# Substitutions in a minibinder against peptide deformylase

The target is peptide deformylase from Actinomycetota: MYEIRTLGDPVLRERCREVTQFDRKLRRLTESMIEVMDAAEGVGLAASQIGILKRLFVWRHPTSNKSSVFVNPVIVESSQEQQSGAEGCLSVPGFSVEVPRAARVVVEACDLEGRPLRFEAIDLLARIMQHEIDHLDGTLIVDRTSAEERRRVLREHRAAREAEEHMAR

The starting minibinder is: NIEELKKEMEKLERKIEKVEEKIAKLLAELEELKRELESIIISADDNFEYEALRFKMLKDIHKMERKIFFFEYILNEYKRELEEERQ

Backbone model:
């Protein structure tokens, strides 16, 4: 099982590459990503969060509980109306920050067979789509929150890492 | 028909009740974790130990807060659906 990469790992800042082969390896990667997401009790996971620089993410619908994979996702419409709300991230563990997002987006992507799909998302689902697509561009929630919150998260994260390193000695 | 709507509403009411119970349990657990965090007493010589433990507990607290938020979303969706069927 892959390990989730956390803030400070350079892989989280890389731009993911388009998927061009819809093969058995892609299916196995997707299955692993869903397993990692579920084990961490997350609602979404981008491939870069496990160190794989491919443009795909998995997510689980909150009421139907169905898992999905969006390959090569692109936001093709964004509402002018915004929403603000708290976000956490499996790659920024221990933090929750206020993040503004479009209230509604339309995502175009491919399924595992390379077939086109189009998904309109509002509210929480729109937040999930925008959050996961940000990961594919190397953007984290610390980049989307206030400068004050970003400084707090980075300072506290560094202090926690220093403490963990000291205790390991 | 009316019998089918009645059965569907009763099903939604059961789902709502179960989610409310889950949220209440998670809120109680969250409050306990927060009390434990506040009660941590370490010596001045163990600042790194305190920071490491505090951060570990903060990770657990924020994970639980995300869970509660997720279940609250589900609850609101079920309540919205129930209200639509009553109309």

All structures here, and all gains, losses and ties in binding, come from computation rather than measurement.

## The C-terminal end of binder helix 2

Calculations indicate that I74M with E77I disfavors complex formation. In the starting design, I74 rests against target P62 and T63, and E77 against T63. The variant cannot be placed reliably on the target, so the cost cannot be assigned to either substitution.

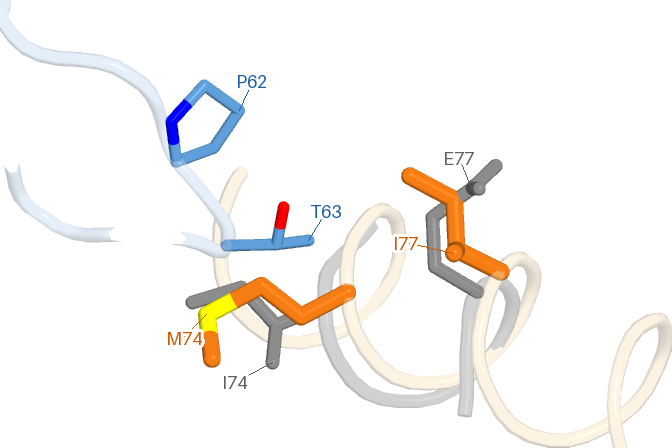
I74M and E77I beside target P62 and T63, with old side chains in gray, new ones in orange and target residues in blue. Here and below, any dashes link polar atoms that lie close in one sampled model; only those that persist from model to model count as bonds in the text.

M64H with Y78W renders the binder more potent in the prediction, and this variant becomes the working design. Position 64 makes no lasting contact before or after, and both aromatic residues at 78 only graze target T63. Binder F55 gains a contact with target P93, but the changed side chains offer no clear explanation.

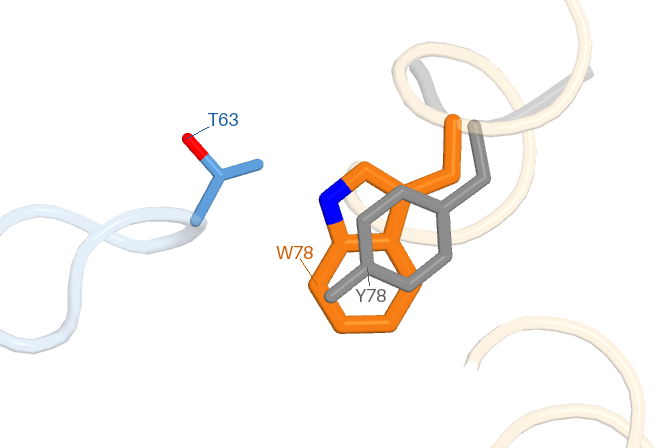
Y78W near target T63.

## The middle of helix 2

The modelled interaction suffers greatly in the F55S, K67R variant. F55 normally lies against target P93, F95, A160 and E164, while K67 forms a salt bridge with target E41. Arginine keeps the charge, whereas serine gives up the whole ring, but no reliable complex emerges to show which change matters.

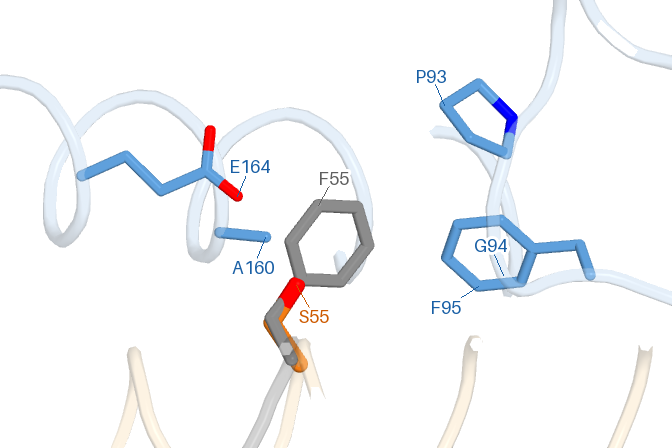
F55S among target P93, G94, F95, A160 and E164.

The predicted effect of F55H with L58M is neutral, so the working design stands. Histidine keeps the contact with target A160 and hydrogen-bonds to the P93 backbone and to E164, plausibly offsetting the nonpolar contact it gives up. Position 58 only brushes target G94 either way.

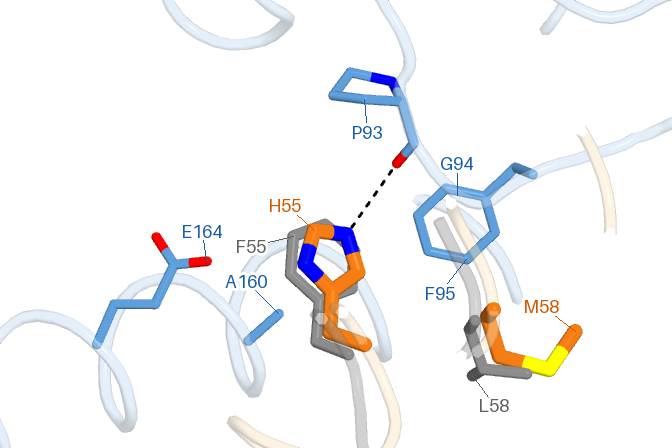
F55H and L58M near target P93, G94, F95, A160 and E164.

For the binder carrying F55M and K67N, computed association is strongly disfavored relative to the working design. Methionine replaces the flat ring with a flexible chain, and asparagine lacks the charge that pairs K67 with target E41. Either could contribute, and the binding geometry is too uncertain to tell.

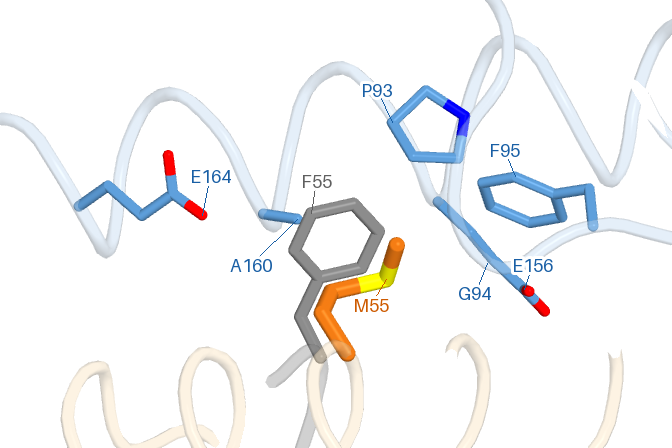
F55M with target P93, G94, F95, E156, A160 and E164.

## Aromatic and aliphatic side chains along helix 2

Calculations indicate that F69W with I74L strongly disfavors complex formation. In the working design, F69 touches target L124, and I74 touches P62 and T63. Both substitutions stay hydrophobic but change shape, which may be enough to spoil the fit, although no dependable model shows how.

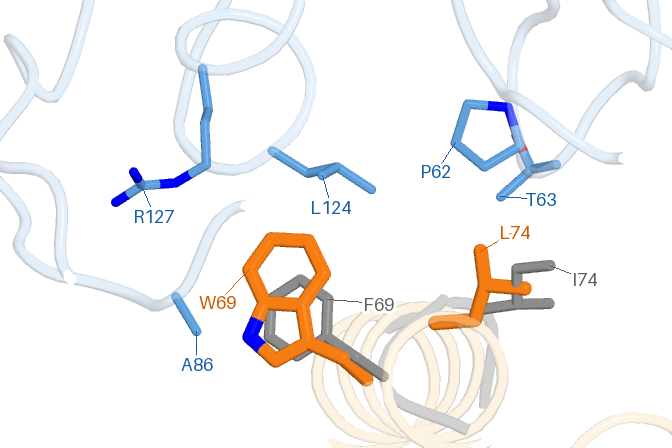
I74L and F69W with target P62, T63, A86, L124 and R127.

Together, F48Y, F70L and Y73P render the binder far less potent by prediction, leaving no credible bound arrangement. The original rings cover separate patches: F48 meets target A163 and H166, F70 meets V43, and Y73 meets P62 and L124. Proline tends to break helices, making it a suspect, but its effect is not isolated.

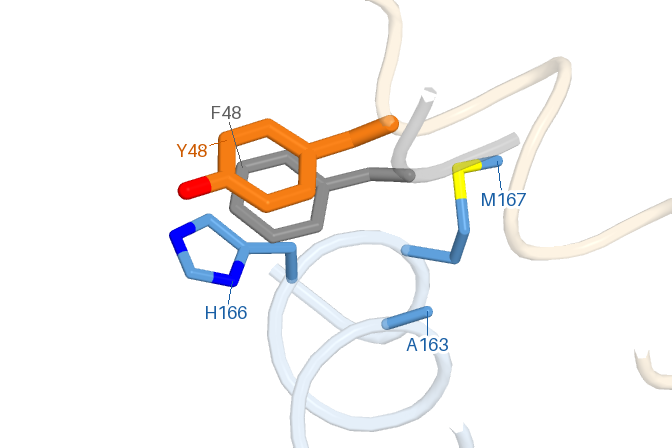
F48Y beside target A163, H166 and M167.

The predicted interaction suffers in the A52I variant. Alanine touches target A163, and isoleucine also reaches E164 and M167. However, binder F55 loses contact with target P93 and E164, suggesting that this much bulk disturbs the neighboring fit.

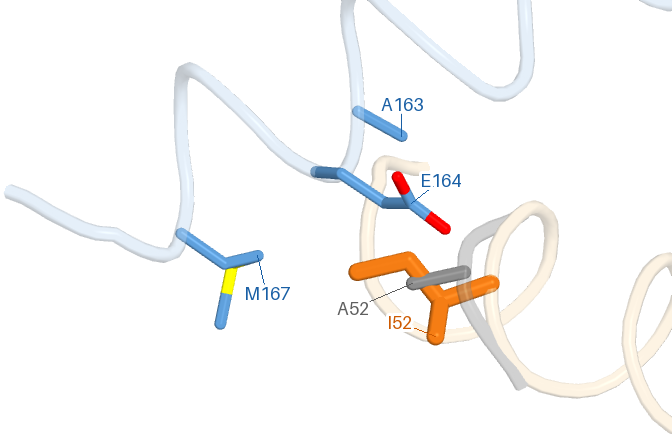
A52I facing target A163, E164 and M167.

The computed effect of F70W is favorable, and it joins the working design. Phenylalanine meets only target V43, whereas tryptophan spans V43, H61, P62 and L124. This lone substitution suggests that the larger ring covers a mostly nonpolar patch that phenylalanine leaves underused.

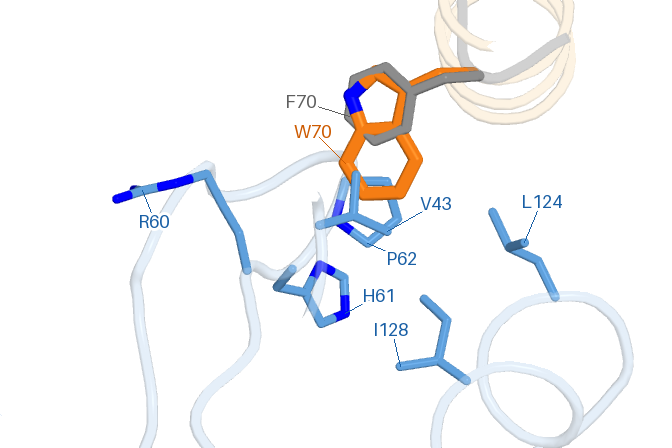
F70W among target V43, R60, H61, P62, L124 and I128.

For the binder carrying F48L, modelled association is disfavored relative to the working design. Both side chains contact target A163 and H166, so the partners alone do not explain the loss. A broad ring may simply lie better against this target helix.

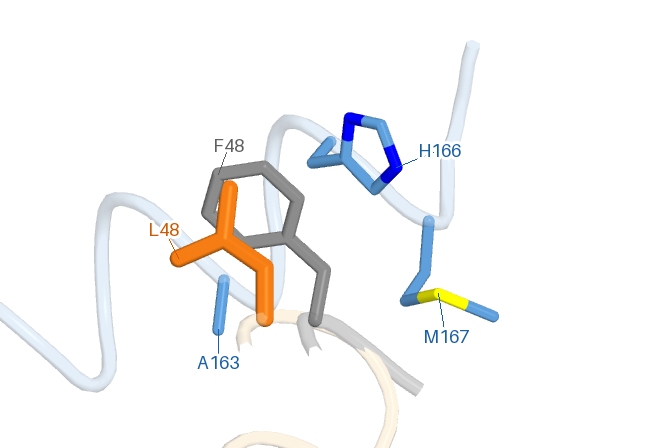
F48L beside target A163, H166 and M167.

## Facing the target loops and C-terminal helix

Calculations indicate that F55H with R66F favors complex formation, and both are carried forward. H55 keeps the ring's contacts with target F95 and A160 and hydrogen-bonds to the P93 backbone and E164. R66 only skims target G88, whereas F66 settles against the nonpolar V43. Binder F69 also meets target L124, while binder K59 loses a salt bridge to E164. F55H was part of a neutral pair earlier, but neither substitution is tested alone.

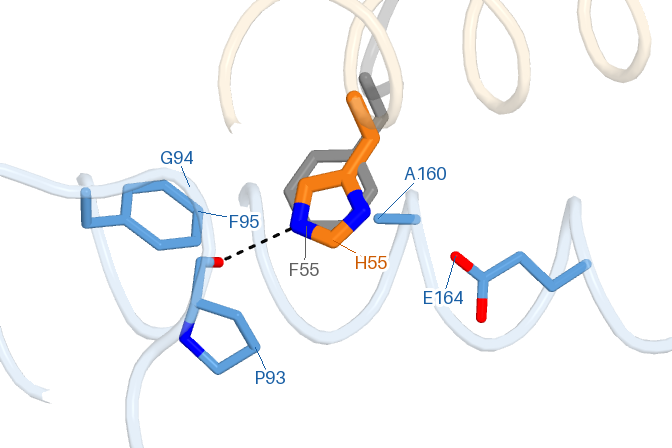
F55H with target P93, G94, F95, A160 and E164.

E51F with F66Y is predicted to render the binder less potent. Position 51 stays peripheral, going from glancing contact with target A159 and A163 to just A163, and Y66 meets target V43 as F66 does. An exposed phenylalanine or a poorly accommodated hydroxyl could be costly, but the contacts do not settle it.

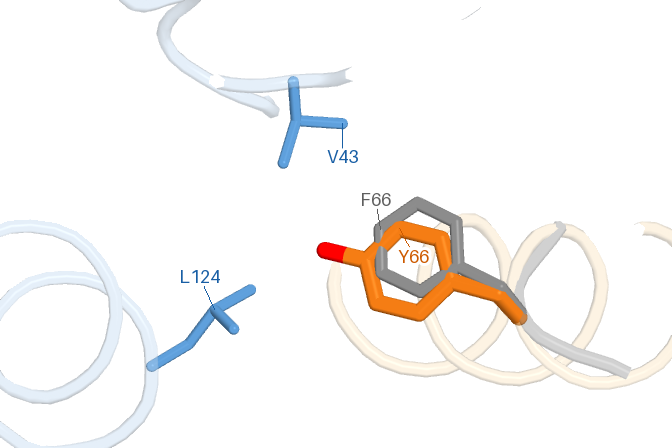
F66Y near target V43 and L124.

The modelled interaction suffers severely in the H55L, K67S, W78T variant, which has no trustworthy placement. Leucine cannot make the hydrogen bonds from H55 to target P93 and E164, and serine cannot form a salt bridge with E41. Threonine removes the ring that by now rests on target T63. These losses cannot be separated.

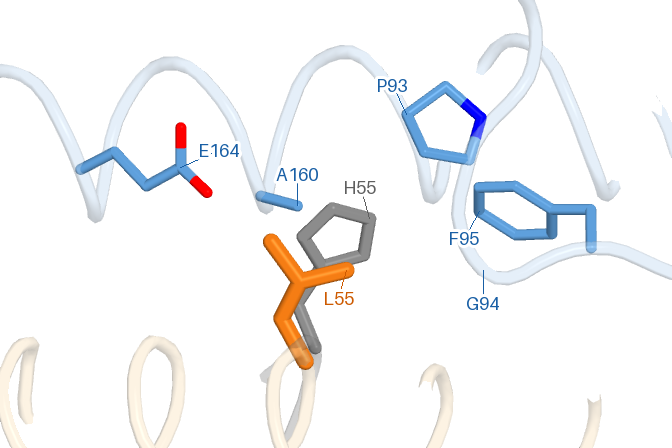
H55L with target P93, G94, F95, A160 and E164.

The predicted effect of L58M, K59R and H62V is favorable, and all three enter the working design. R59 keeps lysine's contacts with target P93 and G94 and adds a salt bridge to E164, perhaps through its longer reach. V62 stays against target G94 and F95, giving up histidine's hydrogen bond to the G94 backbone and its contact with S96. M58, like leucine, scarcely reaches G94. Binder F66 shifts from target V43 to A86, E87 and G88. The gain belongs to the set as a whole.

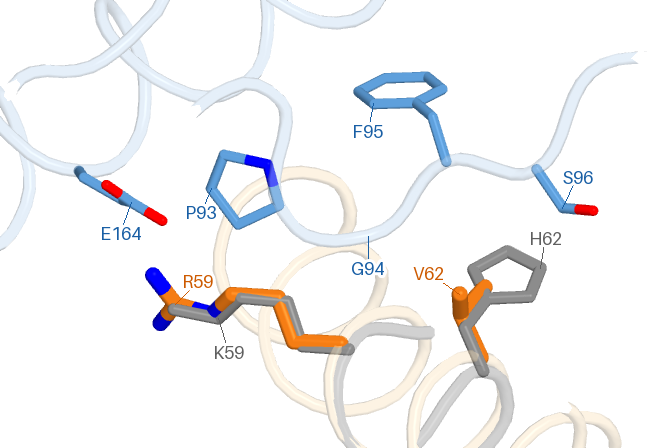
H62V and K59R near target P93, G94, F95, S96 and E164.

## Toward the N-terminus of the binder

With F48G, R54Q and K67E, computed association falls far below that of the working design. Glycine abandons target A163 and H166 and only grazes M167. Q54 loses the salt bridge to target E156, and E67 loses the one to E41, whose charge it now shares. Binder F66 also slips back to target V43. Any of these changes could contribute.

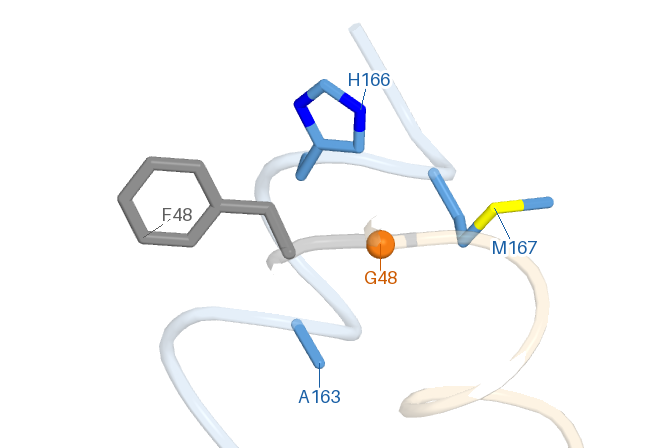
F48G beside target A163, H166 and M167.

Calculations indicate that E17A with M57L is neutral toward complex formation, and neither is kept. Position 17, on helix 1, and position 57 make no sustained target contact before or after. Binder V62 picks up target S96 without evident benefit.

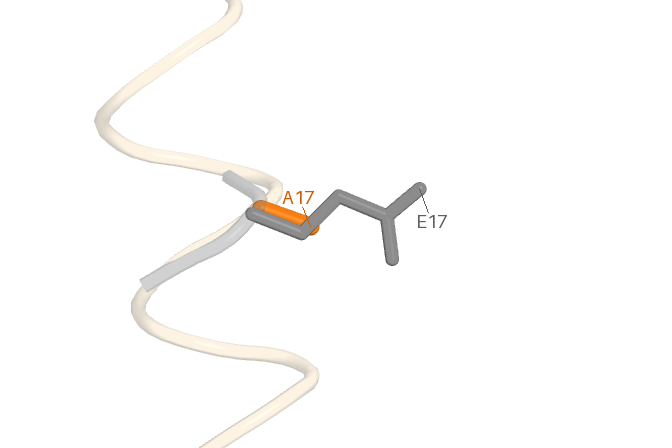
E17A, with no target residue close enough to be drawn.

A52V renders the binder neither more nor less potent in the prediction, so alanine stays. Valine adds target M167 to alanine's contacts with A163 and E164, and binder F48 also reaches M167, but H55 loses its hydrogen bond to E164. As with isoleucine, added contact at 52 appears to come at the expense of position 55.

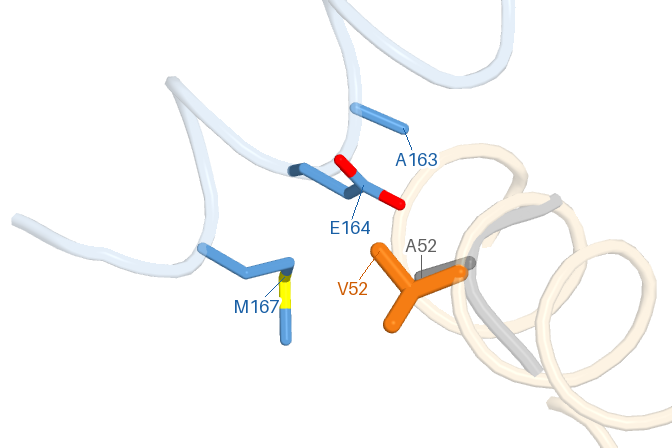
A52V facing target A163, E164 and M167.

## What the predictions favor

The best design carries F55H, L58M, K59R, H62V, M64H, R66F, F70W and Y78W. It has a confidently modelled interface and is predicted to bind far better than the starting minibinder.

Its sequence is: NIEELKKEMEKLERKIEKVEEKIAKLLAELEELKRELESIIISADDNFEYEALRHKMMRDIVKHEFKIFWFEYILNEWKRELEEERQ

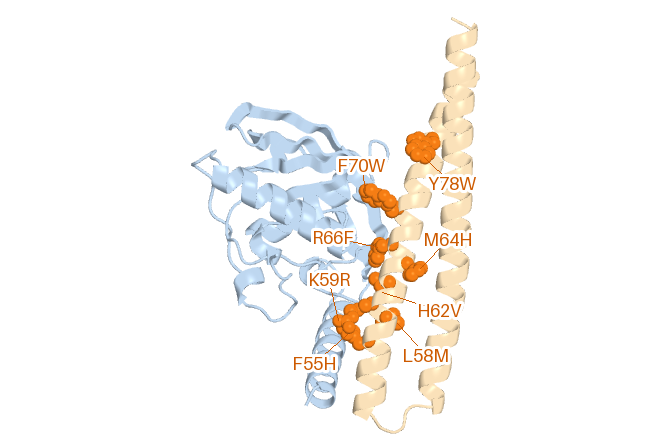
The final complex, with the target in pale blue, the binder in pale orange and side chains that differ from the start as orange spheres.

The predictions favor one long helix presenting aromatic rings to the target. The clearest preferences are tryptophan at binder position 70, across target V43, R60, H61, P62 and L124, and phenylalanine over leucine at 48, against A163 and H166. Position 52 suits a small residue, with valine tolerated and isoleucine disfavored.

Position 55 accepts phenylalanine or histidine, the latter hydrogen-bonding to target P93 and E164. With support only from combined substitutions, V62 covers target G94 and F95, and F66 covers A86 to G88 and S96. Binder Y73, I74, E77 and W78 complete the contact around target P62 and T63.

Positive side chains meet the target's glutamates: binder R54 pairs with E156, R59 with E164, and K63 and K67 with E41. Every variant that replaces K67 or puts a non-aromatic residue at 55 is predicted to fare much worse, as is the one with proline in the helix, and both that replace I74 also lose ground. These changes always come with others, so they are sensible to avoid, though their individual costs remain unknown.